Engineer: The target is an anti-sigma factor antagonist from Pseudomonadota, or possibly one domain of it. The site is a mostly helical patch with some adjoining loop, and the binder is a nanobody.

Target sequence: MDIQLRDANGATIVAVAGKLDALTAADYEKAMKALFADGKTRCVVDFSELTYISSAGLRVLLAAAKQNKAAGGRTVFAGVKGNVLSVIEMTGFTSILSLHDTVDAALGAM

Starting nanobody: EVQLVESGGGLVQAGGSLRLSCVASGIPFIRDLMAWYRQPPGNERDWVATILTRTTYYADSVKGRFTVSRDNAKNTLYLQMNSLEPEDTATYYCWDHDARIWGQGTLVTVSS

Computed backbone of the complex, before any changes:
């Protein structure tokens, strides 16, 4: 799993590539907590290169979004597709996550 | 190989309660991510609730009335349904993320 950060329009884009699973969930959680501690609470999580998410990955994804919201921030998701989208749909989490087709669309919703 | 079997459905009057069970068999391990769905007659399956580890999530239409719980010793997922309404009439299914399987369903009919 690879995580790359960039700034755009006062938001931080978190590009995640590969798999978010039990082996990598801690790395995602650590990266997001570091962003929040640095005051970067307007986050677009770009999943366009994410190919797999497990239950452990979903847990840390939801926990980080909840932590950011509790601190007054906002986390939105972009580029969710394929098997990752299917899992989010099957869990009903499309009703609690802010999903957008592209990073540009997600930035516009901030 | 892994099978999910729902039970506990039946006929109940509006305002009543039922507890549904979903027993997992075939591969005896604890499931982190399971969900309840329902399919009203003539309609598509609608998401009802999800349990992820120990955290529960609910559709707005059932919040405060339905509670998901799990008994790991019995490999069973429960759905406690209180304050049932006629709109809750459906076949209820459980779903397991890791096995990617549905149960056979259990029919709940709520009469007015």
């Amino acid at each position: 799993m690879d995580i790359q950060l960039r700034d755009a329009n006062g938001a931080t884009i978190v590009a995640v590539a590969g798999k978010l699973d039990a082996l990598t969930a801690a790395d995602y959680e650590k990266a997001m907590k570091a962003l929040f501690a640095d005051g970067k609470t307007r986050c677009v999580v770009d999943f366009s290169e994410l190919t797999y998410i497990s239950s452990a990955g979903l847990r840390v994804l939801l926990a980080a979004a909840k932590q950011n919201k509790a601190a007054g921030g906002r986390t939105v998701f972009a580029g969710v597709k394929g098997n990752v989208l299917s899992v989010i749909e099957m869990t009903g989490f499309t009703s609690i996550l802010s999903l957008h087709d592209t990073v540009d669309a997600a930035l516009g919703a901030m | 190989e892994v099978q999910l079997v729902e039970s506990g459905g039946g006929l109940v009057q509006a305002g009543g309660s039922l507890r549904l069970s979903c027993v997992a068999s075939g591969i005896p391990f604890i499931r982190d991510l399971m969900a309840w769905y329902r399919q009203p007659p003539g309609n598509e399956r609608d998401w009802v609730a999800t349990i992820l580890t120990r955290t529960t999530y609910y559709a707005d239409s059932v919040k405060g009335r339905f509670t998901v719980s799990r008994d790991n010793a019995k490999n069973t997922l429960y759905l406690q349904m209180n304050s049932l309404e006629p709109e809750d009439t459906a076949t209820y299914y459980c779903w397991d993320h890791d096995a990617r399987i549905w149960g056979q369903g259990t029919l709940v009919t709520v009469s007015s």

Numbering runs sequentially along each chain, not by an antibody scheme. How do the two meet?

Analyst: Every structure and binding outcome here is computed, not measured. The binder's framework residues Y37, W47 and W102, with W95 in CDR3, gather around target M90, T91 and G92. Binder Y37, W47 and T50 hydrogen-bond to the target backbone along E89 to T91. CDR2 covers target F93 and its neighbours, while L33 in CDR1 and H97 in CDR3 lie near target S54 and S55.

Engineer: Is the T50→S/L52→I mutant, changed twice in CDR2, predicted to bind more strongly than the start?

Analyst: No, it appears to bind more weakly. Binder T50 normally hydrogen-bonds to target T91's backbone and rests against F93, while L52 contacts target S55, L58, R59 and F93. Serine lacks a methyl group and isoleucine branches earlier, so either could loosen the fit. The mutant has no reliable pose to show which.

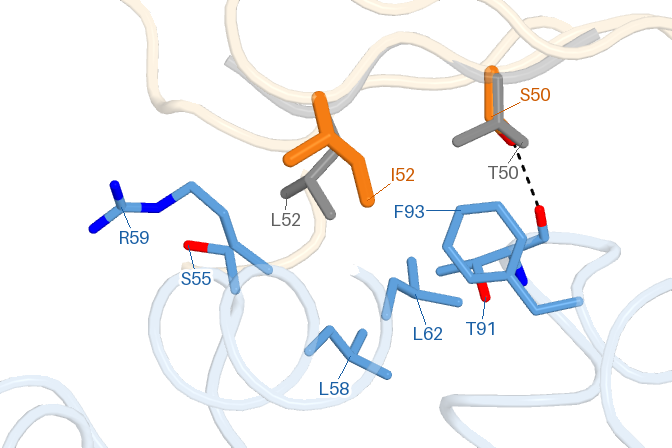
T50→S/L52→I near target L58, R59, T91 and F93, with old side chains gray, new ones orange and target residues blue. These views use one predicted model apiece and draw its polar contacts as dashes; the text follows the consensus of the predictions, so the two can differ.

Engineer: Tell me plainly whether T50→D/Y57→R helps or harms.

Analyst: It harms predicted binding. Binder Y57, also in CDR2, lies on target L62, F93 and I96. The edits bring two charges to a largely nonpolar surface, where shedding water is probably costly, though the new contacts are uncertain.

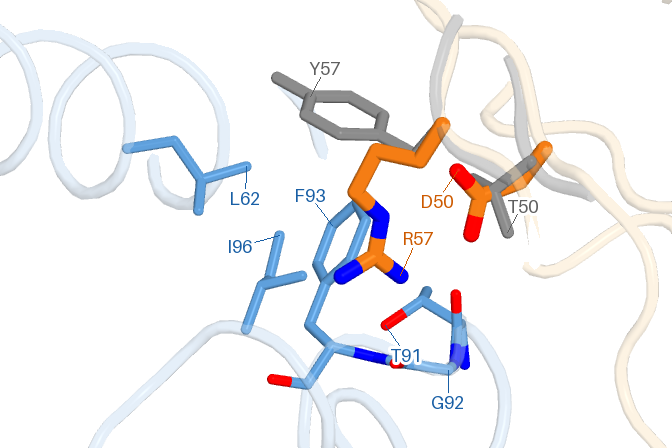
T50→D/Y57→R laid onto the earlier design's pose, near target L62, T91, F93 and I96.

Engineer: Characterise the outcome of Y57→W alone.

Analyst: Impaired binding is predicted, with no dependable placement. Tryptophan is aromatic like tyrosine, so a ring alone seems insufficient. The patch formed by target L62, F93 and I96 may favor tyrosine's particular size and shape.

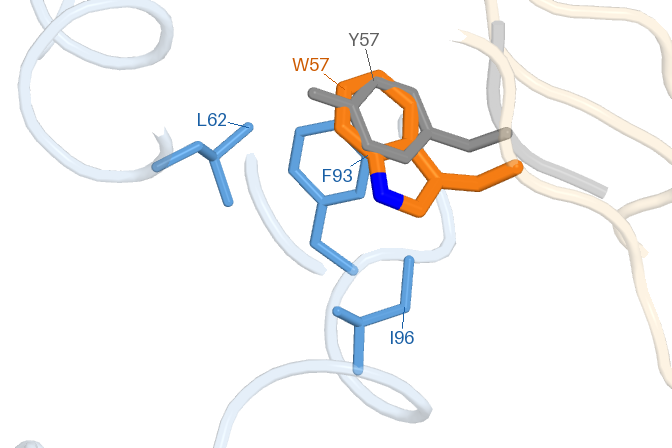
Y57→W beside target L62, F93 and I96.

Engineer: Is L33→K, in CDR1, expected to strengthen binding?

Analyst: No, it looks weaker. Binder L33 sits against target S55 and T91. Lysine replaces a compact nonpolar group with a long, charged one, plausibly a poor match there, and the model cannot settle on a pose.

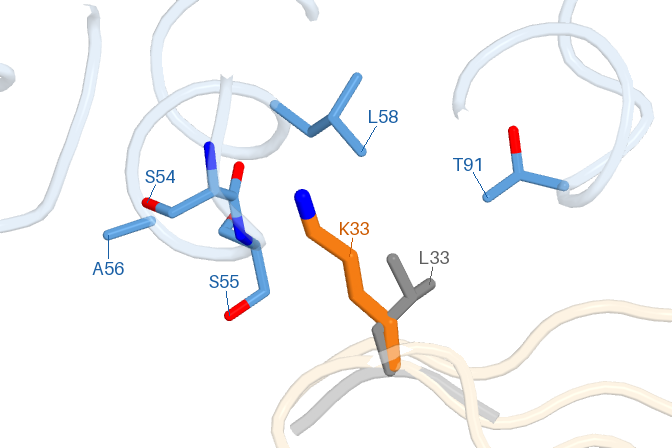
L33→K laid onto the earlier design's pose, near target S55, L58 and T91.

Engineer: Does L52→Y/Y57→D help or harm?

Analyst: It harms, by the prediction. A ring may crowd binder L52's space beside target L58 and R59, and aspartate removes the aromatic cover from target F93. Without a trustworthy pose, I can't divide the blame.

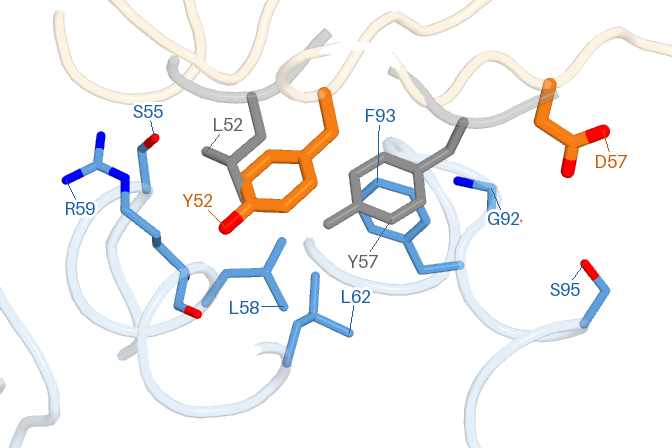
L52→Y/Y57→D near target L58, R59, L62 and F93.

Engineer: What is the outcome of L52→V by itself?

Analyst: Weaker computed binding, and the docking is unresolved. Valine stays hydrophobic but is shorter, so it may not span target L58, R59 and F93. With isoleucine and tyrosine also in losing mutants, leucine's shape seems to matter.

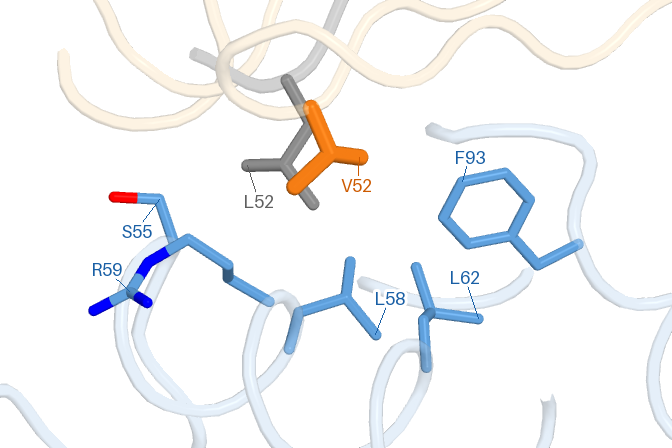
L52→V near target S55, L58, R59 and F93.

Engineer: Is L33→M/Y57→M predicted to bind more strongly?

Analyst: No, more weakly. Methionine keeps both binder positions nonpolar, but its flexible chain may not reproduce leucine's fit against target T91 or tyrosine's against F93. That is inference, since no convincing complex emerges.

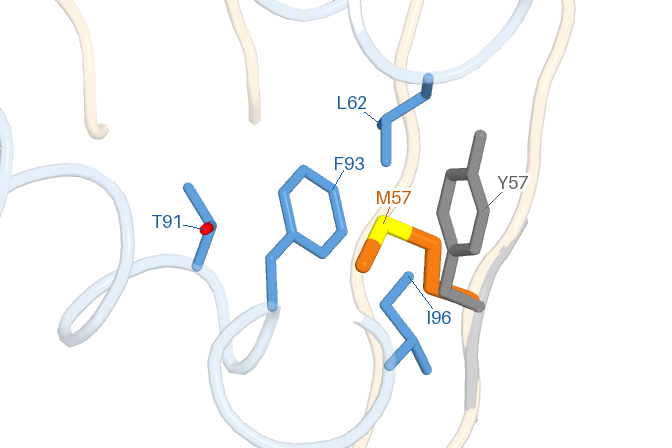
The Y57→M edit laid onto the earlier design's pose, near target L62, F93 and I96.

Engineer: Plainly, does L33→A/T53→I help or harm?

Analyst: The prediction is that it harms. Alanine removes most of the side chain that meets target S55 and T91. Isoleucine adds bulk in CDR2, where binder T53 only grazes target R59. Either could matter, and the pose is too uncertain to tell.

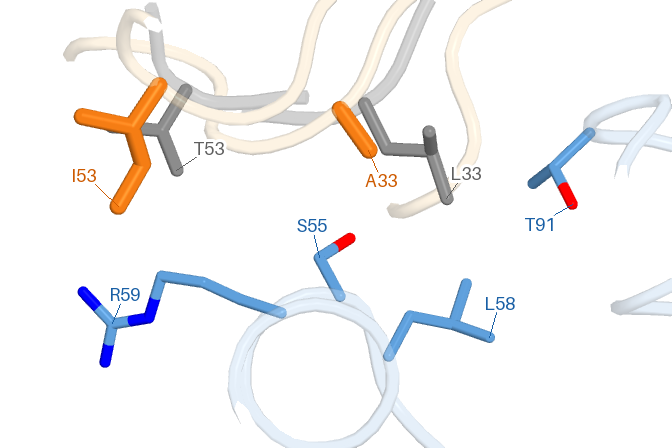
L33→A/T53→I near target S55, R59 and T91.

Engineer: Characterise A35→V/T50→L.

Analyst: Modelled binding is impaired, with no credible pose. Binder A35, in CDR1, just brushes target M90, and valine may crowd it. Leucine at 50 has no hydroxyl to offer target T91's backbone. The starting nanobody remains the best design so far.

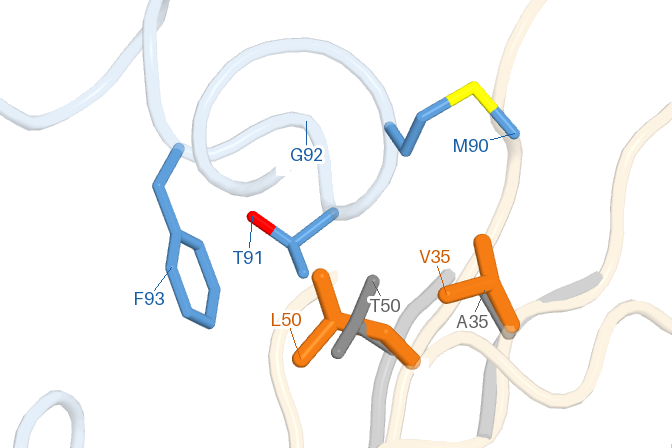
A35→V/T50→L laid onto the earlier design's pose, near target M90, T91 and F93.

Engineer: Is T53→G/R100→E predicted to bind more strongly?

Analyst: Yes, it appears to. Binder G53 skims target R59 much as threonine does. In CDR3, R100 marginally contacts target N83, and E100 has no lasting contact. The gains lie elsewhere: binder D32 forms a salt bridge with target R59, and T50 packs against target T91, although Y37 loses its bond to target E89's backbone. Glycine may let the loops settle differently, or the charge reversal may help, but neither is isolated. Both edits carry forward.

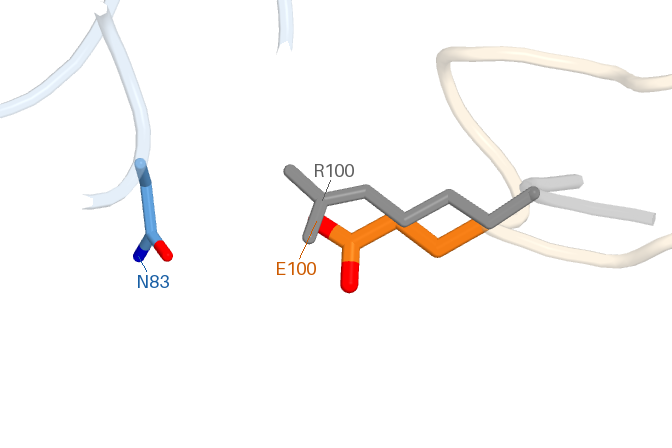
The R100→E edit beside target N83.

Engineer: Does T55→S, in the binder's CDR2, help or harm?

Analyst: Neither, really: predicted binding is about level with the best design so far. Neither threonine nor serine keeps contact with the target here, so losing a methyl group plausibly matters little. The edit is not kept.

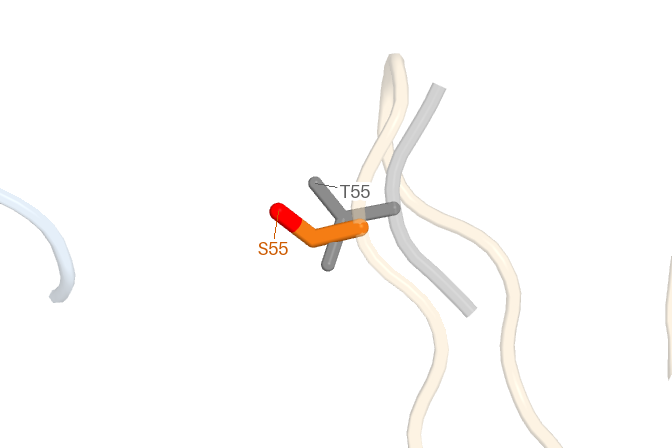
T55→S, with no target residue close enough to draw.

Engineer: How does H97→L, in CDR3, fare?

Analyst: Improved binding is predicted. Binder H97 lies against target S54 and V87, whereas leucine meets S55 and V87. A nonpolar side chain probably suits that valine better. Binder D98 also gains a hydrogen bond to target S55's backbone and L33 reaches target F93, while T50 gives up its packing on target T91. This becomes the best design so far.

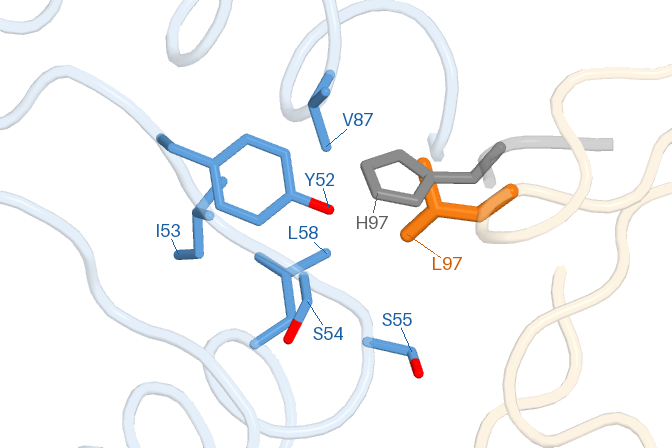
H97→L near target S54, S55 and V87.

Engineer: Is R31→Y/T55→S expected to bind more strongly?

Analyst: Yes, it appears stronger, and both edits are kept. Neither binder position, 31 in CDR1 or 55 in CDR2, holds a contact with the target before or after, so the contacts don't explain it. T55→S is neutral alone, which hints at R31→Y, but that comparison uses an earlier design.

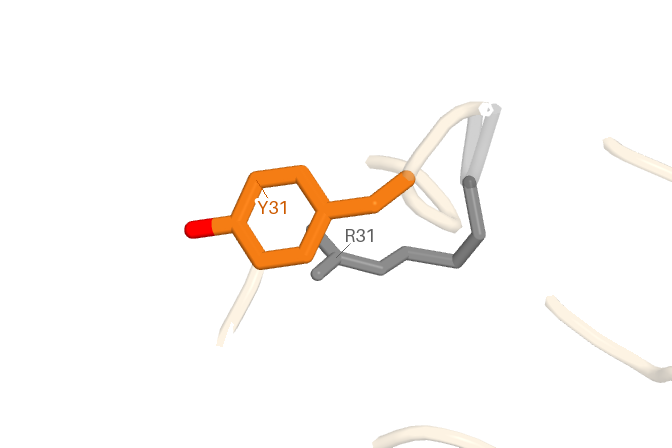
The R31→Y edit, with no target residue close enough to draw.

Engineer: Tell me whether L33→I/L97→Y helps or harms.

Analyst: It harms predicted binding greatly. Binder residue 33 keeps target T91 but trades F93 for S55 and L58. Y97 retains target S55 and V87, adds S54 and hydrogen-bonds to I53's backbone, and binder Y37 regains its bond to target E89. However, binder D98 loses its hydrogen bonds to both the backbone and side chain of target S55. Those losses and the departure from F93 may outweigh the new contacts, though I can't single out either edit.

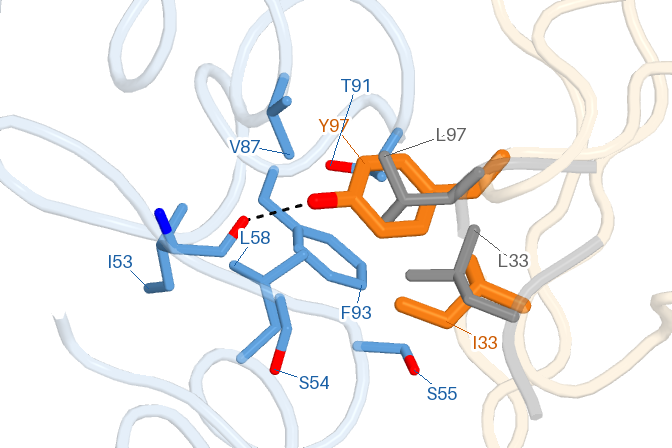
L33→I/L97→Y near target I53, S55, V87, T91 and F93.

Engineer: Characterise L33→D/D98→E.

Analyst: Severely impaired binding is predicted, with no reliable pose. Aspartate puts a charge where binder L33 meets target T91 and F93. Glutamate keeps the charge of D98, in CDR3, but its extra carbon may misalign the bonds to target S55.

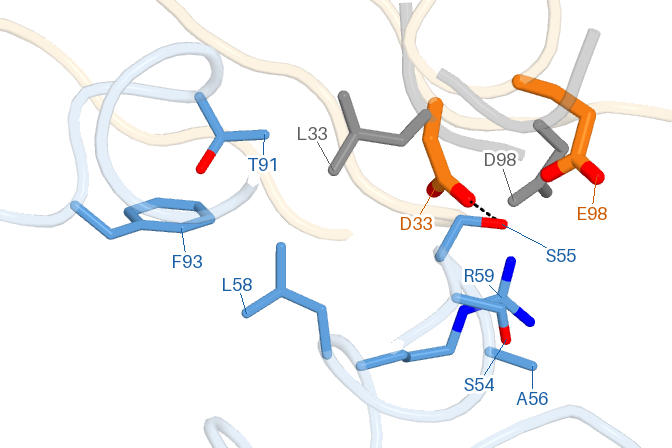
L33→D/D98→E near target S55, T91 and F93.

Engineer: Is L33→G predicted to bind more strongly?

Analyst: No, it appears weaker than the best design so far. Glycine gives up the packing on target T91 and F93 and only brushes S55. Binder D32, T50 and L52 pick up packing on target R59, T91 and S55 respectively, but apparently cannot replace the leucine.

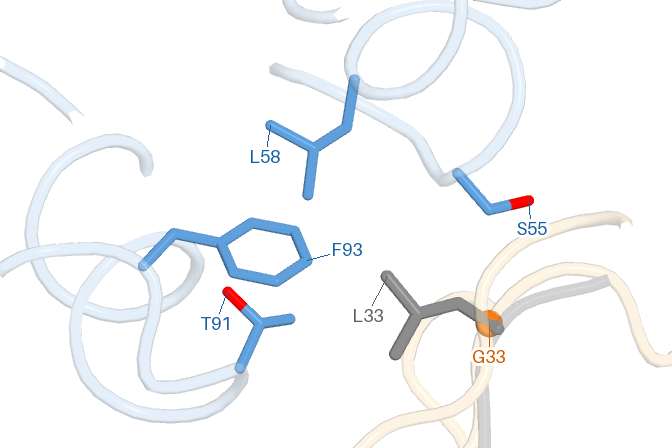
L33→G near target S55, T91 and F93.

Engineer: Which design comes out best overall?

Analyst: The one carrying R31→Y/T53→G/T55→S/H97→L/R100→E. It is predicted to bind far better than the start, with moderate confidence in the modelled interface.

Final sequence: EVQLVESGGGLVQAGGSLRLSCVASGIPFIYDLMAWYRQPPGNERDWVATILGRSTYYADSVKGRFTVSRDNAKNTLYLQMNSLEPEDTATYYCWDLDAEIWGQGTLVTVSS

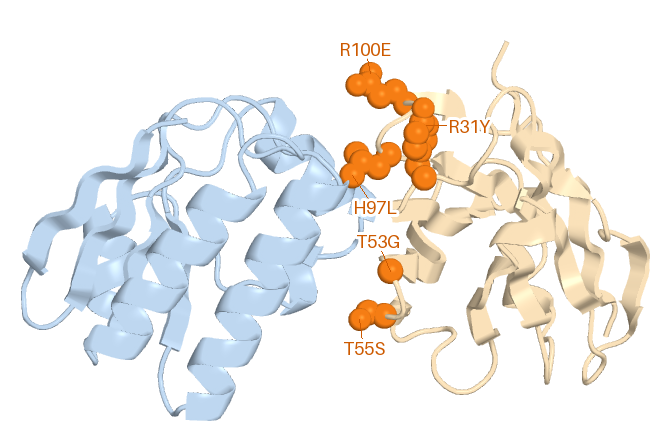
The final complex, with the target pale blue, the binder pale orange and side chains that differ from the start as orange spheres.

Engineer: What does this target want from a binder?

Analyst: The predictions favor well-fitted nonpolar cover for target F93 and its neighbours, from binder L33, L52 and Y57, with L97 against target V87. Binder Y37, W47, W95 and W102 surround target M90 and T91, and Y37, W47 and T50 supply backbone hydrogen bonds. Of those five, only T50 is varied, and never alone. The favored design also has two well-placed aspartates, D32 pairing with target R59 and D98 bonding to target S55.

The predictions argue against charge on the nonpolar patch and against resizing binder positions 33, 52 or 57, even conservatively. Added contacts may not pay if the existing ones to target S55 and F93 are lost. Peripheral positions appear to leave more room for gains, even where they hardly meet the target.